Researcher: The site's signature residue is the serine of an Asp-Ser-Met motif, where carrier proteins typically bear their cofactor. The target is a phosphopantetheine attachment site domain from Noviherbaspirillum humi.

Target: MTTTADLDPGLLAQVGTLLVHVLGLQKDECALRAETPLLHHLPQLDSMGVMQLLTALEEQFGIAVDDSDISSATFETLGSLTAYVAAARQA

Starting minibinder, 90 residues: SLLRELKRFVERYYAERGIFDPKEKARAALEEALRVNPGESGPRPALDILVDVLLEVYGEDGMSRIGAMLLAVKIFRQFMRALRRRRANQ

The two are predicted to dock like this:
Amino acid sequence: MTTTADLDPGLLAQVGTLLVHVLGLQKDECALRAETPLLHHLPQLDSMGVMQLLTALEEQFGIAVDDSDISSATFETLGSLTAYVAAARQA
Amino acid sequence: SLLRELKRFVERYYAERGIFDPKEKARAALEEALRVNPGESGPRPALDILVDVLLEVYGEDGMSRIGAMLLAVKIFRQFMRALRRRRANQ
Repeated sequence: MTTTADLDPGLLAQVGTLLVHVLGLQKDECALRAETPLLHHLPQLDSMGVMQLLTALEEQFGIAVDDSDISSATFETLGSLTAYVAAARQA
Repeated sequence: SLLRELKRFVERYYAERGIFDPKEKARAALEEALRVNPGESGPRPALDILVDVLLEVYGEDGMSRIGAMLLAVKIFRQFMRALRRRRANQ
């Protein structure tokens, strides 16, 4: 069981760096912490942004994102997204 | 065009699975988008149009902008997988 509070800081940093790269964010546009909001905070995370981010996550972490997991809960915060990646890697 | 292929995929997918309940407005909106964009369009314009169509169809029924965006992502991912599979088999 992986919660936001128990996240590997290394994985959080990797997911956050990928997010910044994929969306073309500036260093001052997104704090890379578990509680950082995504869907309601980043205008760059639109439909294409979500598409590109999912593709990048699959490629970088060797996971296959199930369409049923594409939900507001998964993309709520950097922490929730990181927890999803952690769980998907173990499956 | 990509938009035309997307329209066909959505129509077939609805007939088989019912992933959304398109109304005449959704069909009309997709046809209008094809009329305005008769040339080839890339994935971004087609996805943006799909989001707008879902908002038009389901927004009055309570679907949020975020909900429509995520549904569009799901549909578009399935569409792109199907398209790539067809091209790989040729």

Modeller: Every structure and effect we discuss is a computed prediction, plausible but unverified by measurement. Residues belong to the binder unless we call them the target's.

Researcher: Val51 grazes target Ser47, and Leu70 rests against target Ile70, Ser71 and Ser72. Is binding lost with Val51Phe + Leu70Met?

Modeller: No, it's predicted to be preserved, and the starting design remains the running best. Phe51 still only grazes, while Met70 trades target Ser72 for Val50. A flexible hydrophobic chain seems an adequate stand-in for leucine.

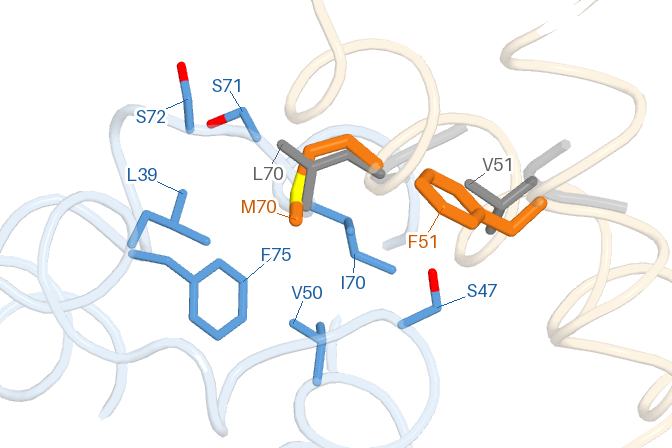
Leu70Met and Val51Phe near target Ser47, Val50 and Ile70, with old side chains gray, new ones orange and target residues blue. In every panel, a dashed line is a polar contact in that particular model; the text follows the consensus of the predictions, so the two can differ.

Researcher: Arg44 pairs with target Asp46, Leu47 touches target Ser47 and Met48, and Arg77 forms salt bridges with target Glu58 and Asp67. Does Arg44Lys + Leu47Thr + Arg77Glu weaken the interaction?

Modeller: Yes, the predicted interaction is far weaker, with no reliable placement of the binder. Glu77 would face two acids, so repulsion is plausible, though the other substitutions may contribute.

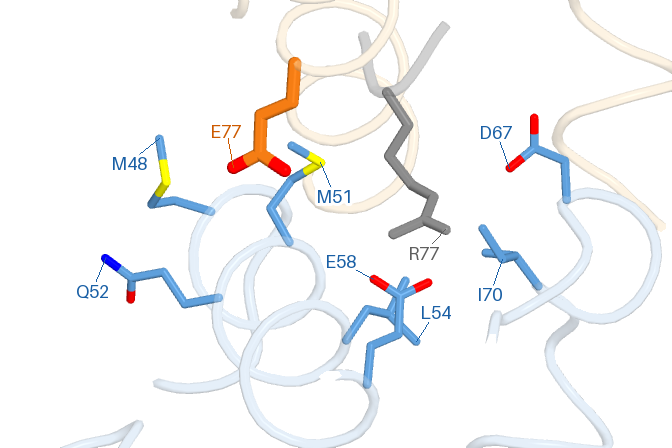
Arg77Glu, laid onto the earlier pose, near target Glu58 and Asp67.

Researcher: Lys74 leans on target Ile70, and Val51 skims target Ser47. Does Val51Thr + Lys74Tyr make the binder stickier?

Modeller: No, less sticky in the prediction. Thr51 has no lasting contact. Tyr74 adds target Asp66 and Asp67, but Val73 loses target Ile70, and Arg77 loses its hydrogen bond to the backbone of target Val65. The ring may nudge its helix out of position.

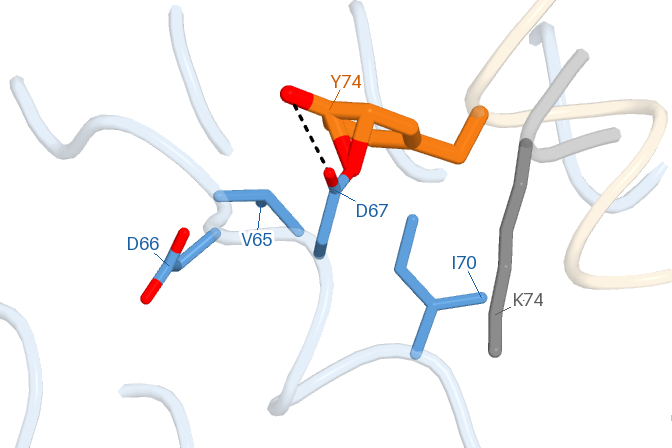
Lys74Tyr beside target Asp66, Asp67 and Ile70.

Researcher: Ile66 lies against target Leu39 and His40, while Asp21 and Leu30 sit off the interface. True or false: Asp21Glu + Leu30Phe + Ile66Gln would favor binding.

Modeller: True, as modelled, and this mutant becomes the running best. Gln66 keeps the packing and hydrogen-bonds to target His40 and the backbone of target Leu39, although Gln78 loses its bond to target Asp67. An amide probably suits this loop, but the two remote substitutions could share the credit.

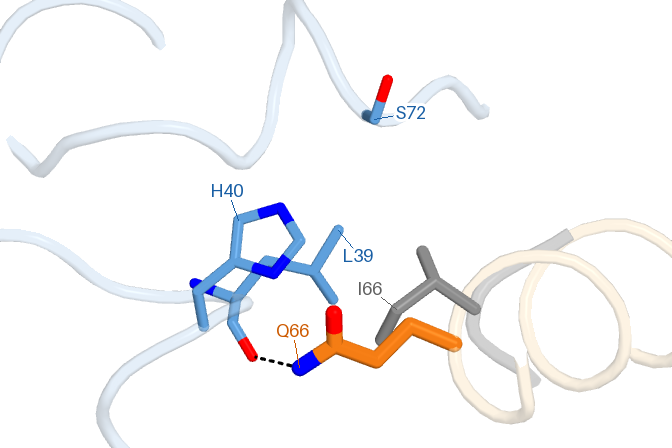
Ile66Gln beside target Leu39 and His40.

Researcher: Asp48 hydrogen-bonds to target Ser47, Leu70 covers target Ile70 through Ser72, and Arg77 crosses target Met51 and Leu54 to reach the acids. Is binding lost with Asp48Ile + Leu70Lys + Arg77Phe?

Modeller: Yes, predicted binding declines sharply, and no trustworthy arrangement emerges. Phenylalanine cannot form salt bridges, and lysine brings charge to a largely hydrophobic patch. Either could be costly.

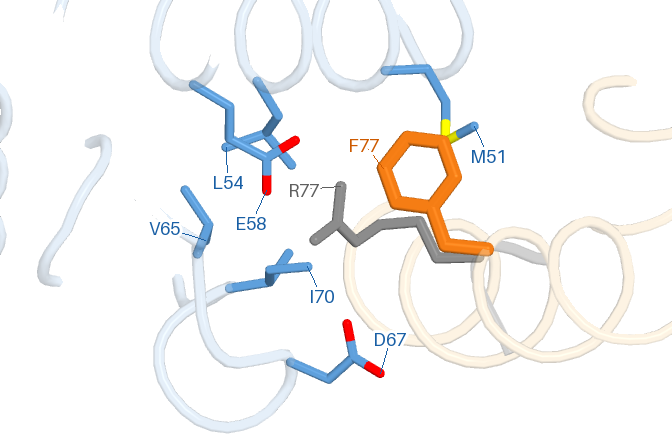
Arg77Phe, laid onto the earlier pose, near target Leu54, Glu58 and Asp67.

Researcher: Val73 nestles among target Ser47, Val50, Met51 and Ile70, one helical turn from Arg77 and its salt bridges. Does Val73His + Arg77His weaken the interaction?

Modeller: Yes, it's expected to weaken greatly, and the binder's position becomes uncertain. Histidine is probably too large and polar for valine's niche, and too short and weakly charged to replace arginine.

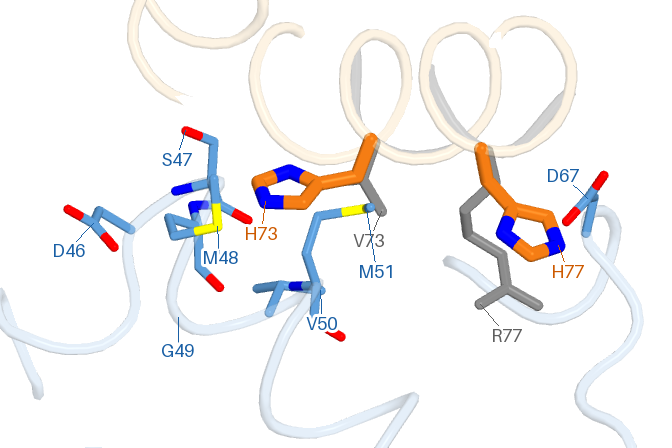
Arg77His and Val73His, laid onto the earlier pose, near target Val50, Met51 and Asp67.

Researcher: Arg44 and Leu47 cover target Asp46 through Met48, and Gln66 bonds to target Leu39 and His40. Does Arg44Lys + Leu47Lys + Gln66Glu make the binder stickier?

Modeller: No, it's computed to be far less sticky. Lys44 loses the salt bridge and packing, Lys47 retains only target Met48, and Glu66 touches the loop without hydrogen bonds. These losses probably add up.

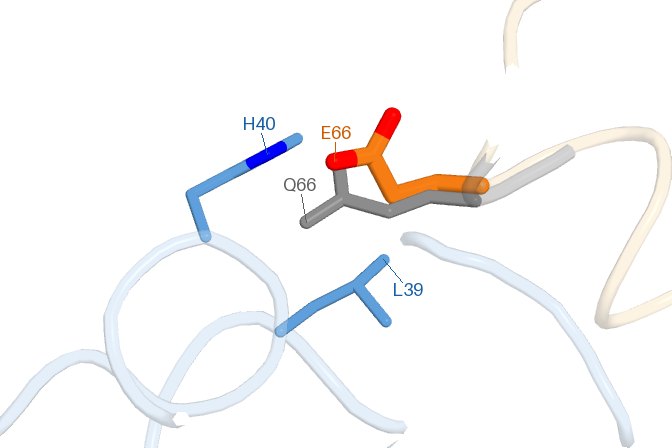
Gln66Glu beside target Leu39 and His40.

Researcher: Asp48 bonds to target Ser47, and Gly59 has no stable target partner. True or false: Asp48Leu + Gly59Arg would favor binding.

Modeller: True, by prediction, and both are carried forward. Yet Leu48 merely brushes target Ser47, Arg59 makes no lasting contact, and Arg44 loses its salt bridge. The contacts don't explain this gain.

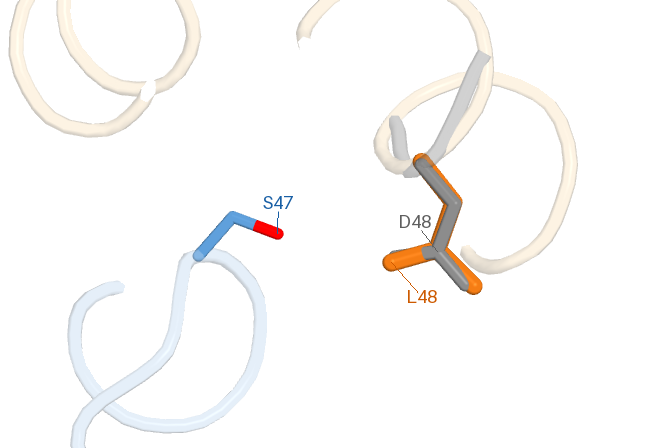
Asp48Leu beside target Ser47.

Researcher: Lys74 now rests against target Asp67, while Ser41 and Gly67 don't engage the target. Is binding lost with Ser41Val + Gly67Asp + Lys74Arg?

Modeller: No, predicted binding is gained, making this the running best. Arg74 hydrogen-bonds to the backbone of target Asp67 and lies along target Ile70. The binder's Asp67 skims target Ser72, and Val41 stays clear. Arginine's reach may help, though its effect isn't isolated.

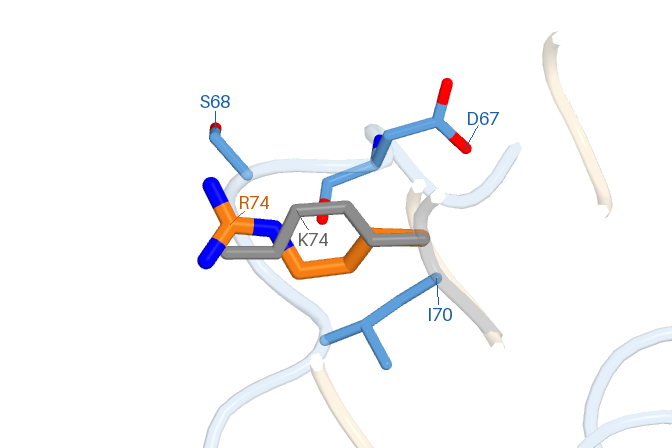
Lys74Arg beside target Asp67, Ser68 and Ile70.

Researcher: Leu47 meets target Ser47 and Met48, and Leu70 meets target Val50 and Ile70 through Ser72. Does Leu47Met + Leu70Tyr weaken the interaction?

Modeller: Yes, severely, according to the prediction. Met47 adds target Met51, and Tyr70 reaches target Leu39 and Phe75 but leaves Val50. The ring may fit poorly where leucine sits: touching more residues need not mean better packing.

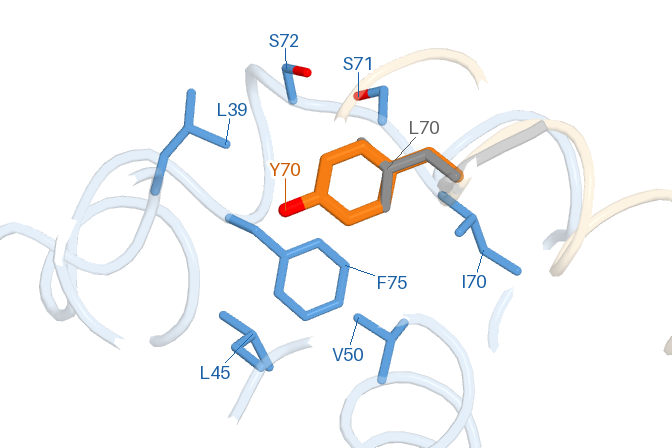
Leu70Tyr among target Leu39, Val50, Ile70 and Phe75.

Researcher: Met69 spans target Asp46, Ser47 and Val50, Leu70 shares that valine, and Phe76 grazes target Met51. Does Met69Ser + Leu70Phe + Phe76Leu make the binder stickier?

Modeller: No, far less sticky, as modelled. Ser69 keeps only target Ser47, Phe70 gains target Phe75 but loses Val50 and Ser72, and Leu76 disengages. Uncovering target Val50 probably outweighs a new bond from Gln66 to the backbone of target His40.

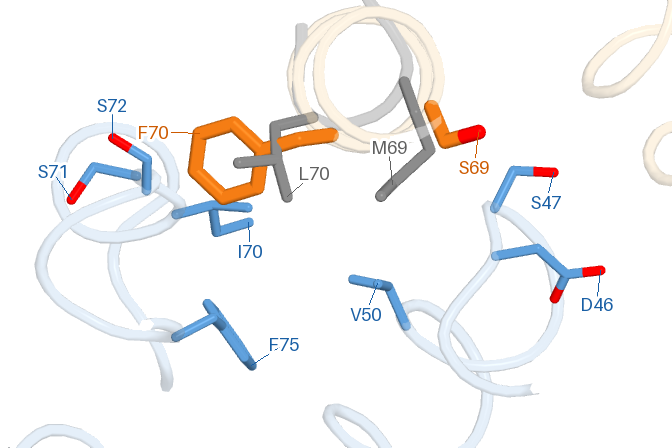
Leu70Phe and Met69Ser near target Ser47, Val50 and Phe75.

Researcher: Neither Ala29 nor Arg84 consistently touches the target. True or false: Ala29Gln + Arg84Ala would favor binding.

Modeller: False; predicted binding is essentially unaffected, so the running best stands. Both replacements also stay off the interface, which is presumably why.

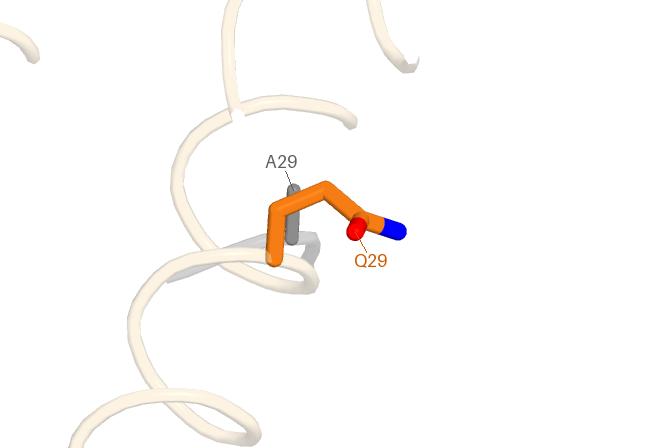
Ala29Gln, with no target residue close enough to draw.

Researcher: Gln66 currently touches target Leu39 and His40 without hydrogen bonds, and Glu24 is off the interface. Is binding lost with Glu24Arg + Gln66Asp?

Modeller: No, it's expected to be preserved, though neither substitution is kept. Arg24 stays clear, while Asp66 retains the packing and bonds to target His40. This position apparently tolerates an acid, so charge at 66 alone is unlikely to explain the Glu66 mutant's decline.

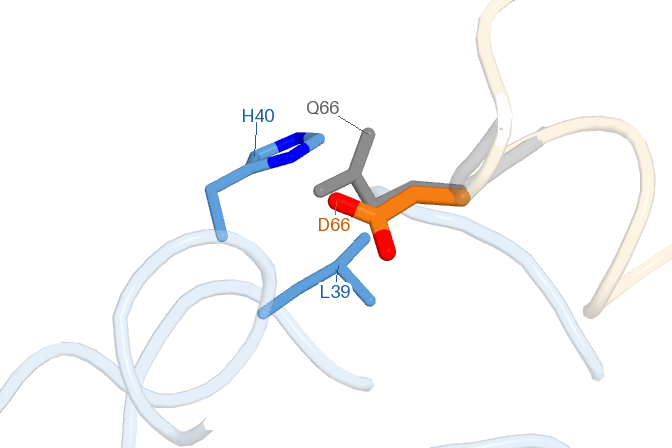
Gln66Asp beside target Leu39 and His40.

Researcher: The binder's Asp67 skims target Ser72, Met69 covers target Asp46, Ser47 and Val50, and Phe76 brushes target Met51. Does Asp67Glu + Met69Leu + Phe76Ile weaken the interaction?

Modeller: Yes, the computed interaction is much weaker. Glu67 loses a marginal contact, but Leu69 keeps methionine's partners and Ile76 settles against target Met51. The contacts don't account for so large a drop.

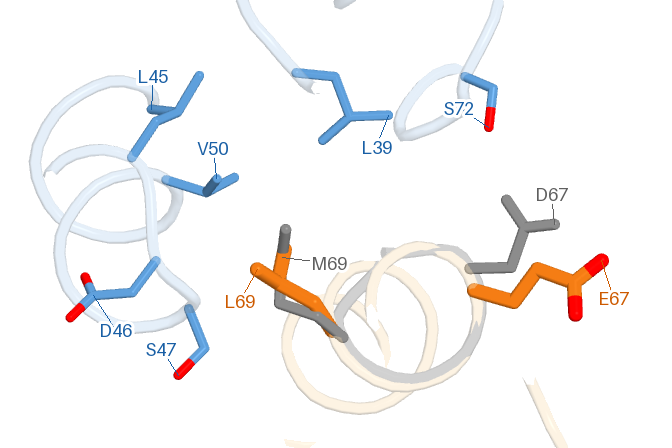
Met69Leu and Asp67Glu near target Asp46, Ser47, Val50 and Ser72.

Researcher: Leu48 just reaches target Ser47, and Arg65 has no lasting target contact. Does Leu48Asp + Arg65Tyr make the binder stickier?

Modeller: Yes, stickier by prediction, and this becomes the running best. Asp48 regains its hydrogen bond to target Ser47, and Tyr65 lightly touches target Asp46 and Ser47. The bond may help, but swaps in both directions at 48 accompany gains, so the partner substitutions may matter more.

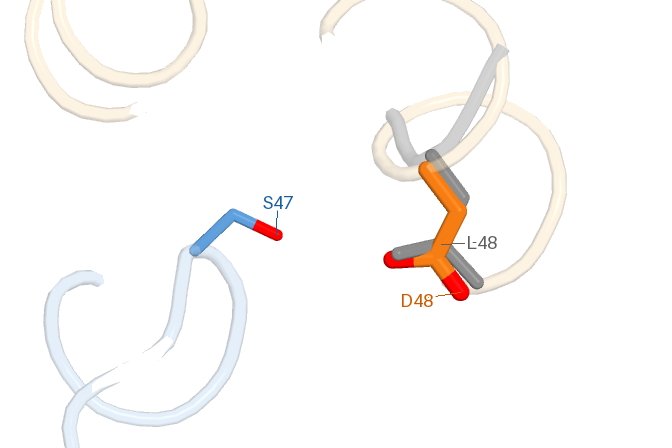
Leu48Asp beside target Ser47.

Researcher: Phe20 and Asp61 lie outside the interface. True or false: Phe20Glu + Asp61Glu would favor binding.

Modeller: False; modelled binding is about the same, and neither is kept. That likely reflects neither glutamate engaging the target.

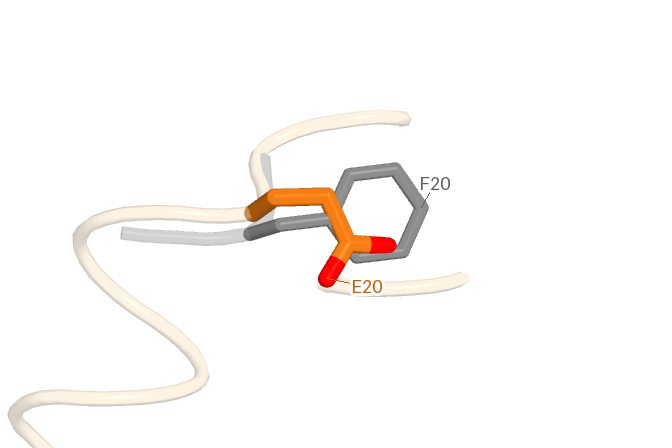
Phe20Glu, with no target residue near enough to show.

Researcher: Leu70 now contacts target Leu39, Val50, Ile70 through Ser72, and Phe75. Arg74 holds target Ile70 and the backbone of target Asp67. Is binding lost with Leu70Val + Arg74Ser?

Modeller: Yes, predicted binding declines. Val70 falls short of target Val50, and Ser74 keeps the backbone bond but leaves target Ile70. Val73 also loses that isoleucine, and Arg77 its bond to target Val65. The shorter side chains probably loosen the central packing.

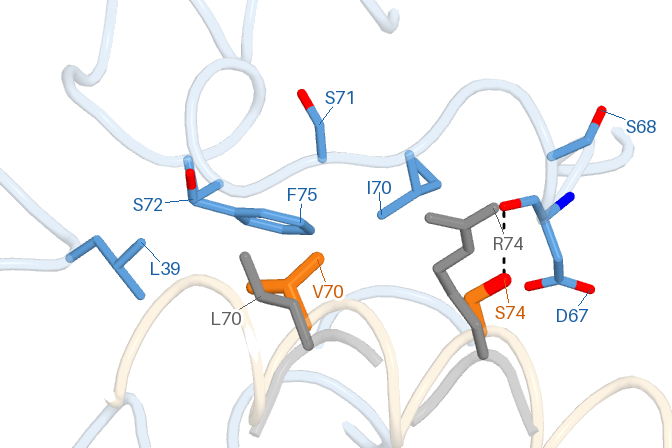
Leu70Val and Arg74Ser near target Leu39, Asp67, Ile70 and Phe75.

Researcher: With those same starting contacts, and Gln66 against target Leu39 and His40, does Gln66Arg + Leu70Met + Arg74Ser weaken the interaction?

Modeller: Yes, it weakens in the prediction, despite Arg66 hydrogen-bonding to both loop residues and Arg44 regaining its salt bridge. Met70 loses target Ser72, and Met69 loses target Val50. Since Met70 is tolerated in an earlier mutant, Ser74 or Arg66 may be responsible, although Ser74 keeps arginine's partners here.

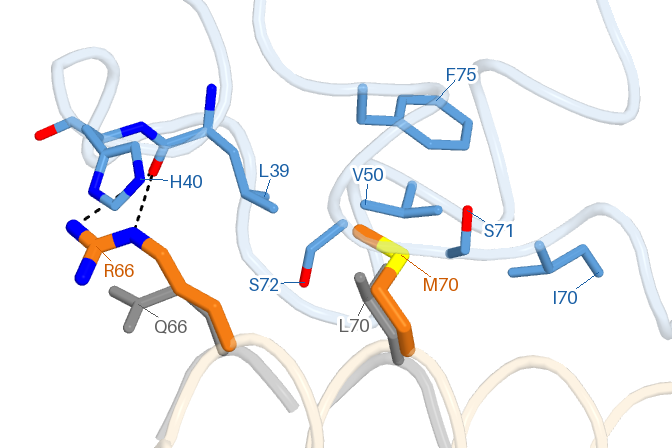
Leu70Met and Gln66Arg near target Leu39, His40, Val50 and Ser72.

Researcher: Leu47 touches target Ser47 and Met48, the binder's Asp67 grazes target Ser72, and Arg74 lies along target Ile70. Does Leu47Ile + Asp67Glu + Arg74His make the binder stickier?

Modeller: No, it's expected to be less sticky. Ile47 trades target Met48 for Met51, Glu67 disengages, and His74 keeps the backbone bond to target Asp67 but loses target Ile70. The altered packing may be the cause, though no single substitution can be blamed.

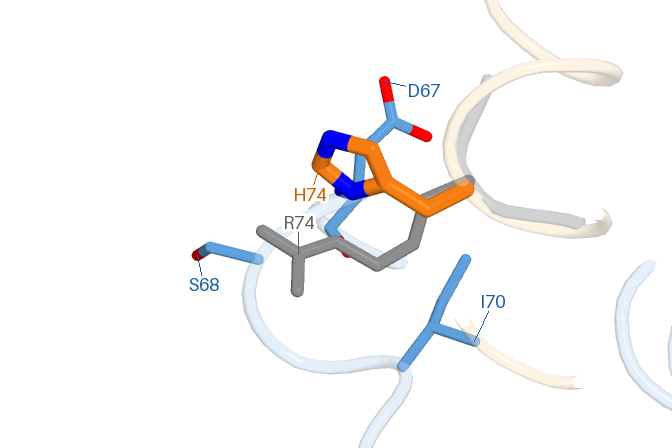
Arg74His beside target Asp67, Ser68 and Ile70.

Researcher: Which design comes out best overall?

Modeller: The one carrying Asp21Glu + Leu30Phe + Ser41Val + Gly59Arg + Arg65Tyr + Ile66Gln + Gly67Asp + Lys74Arg, with position 48 back at aspartate. It's predicted to bind far better than the starting design, through a confidently modelled interface.

Its sequence: SLLRELKRFVERYYAERGIFEPKEKARAAFEEALRVNPGEVGPRPALDILVDVLLEVYREDGMSYQDAMLLAVRIFRQFMRALRRRRANQ

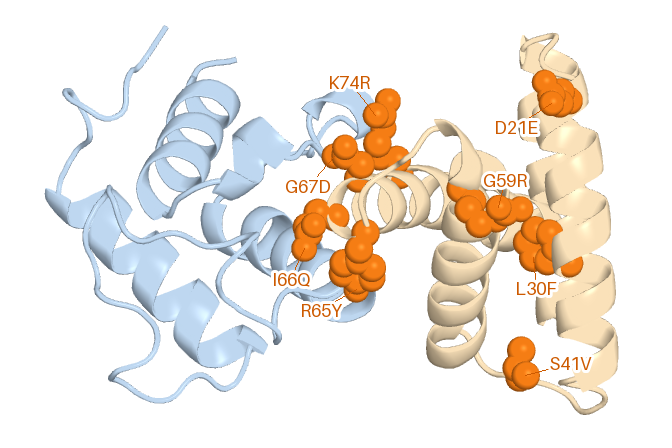
The final complex, with the target pale blue, the binder pale orange and side chains that differ from the start as orange spheres.

Researcher: What does this target want from a binder?

Modeller: The predictions favor a helix, here the binder's fourth, that lays Met69, Leu70 and Val73 over the hydrophobic patch around target Val50 and Ile70, with Phe76 against target Met51. Beside them they favor long, positive side chains: Arg77 bridging target Glu58 and Asp67, Arg81 pairing with that aspartate, and Arg74 bonding to its backbone.

At the edges, they accept glutamine or aspartate at 66 against target Leu39 and His40, and favor keeping Arg44 and Leu47 on target Met48. Asp48 bonds to target Ser47, though that bond seems dispensable.

They disfavor mutants that replace Arg77, Met69 or Leu47, put a ring, a charge or valine at 70, place histidine at 73, or use tyrosine, serine or histidine at 74. Every mutant combines substitutions, so each of these preferences is an inference.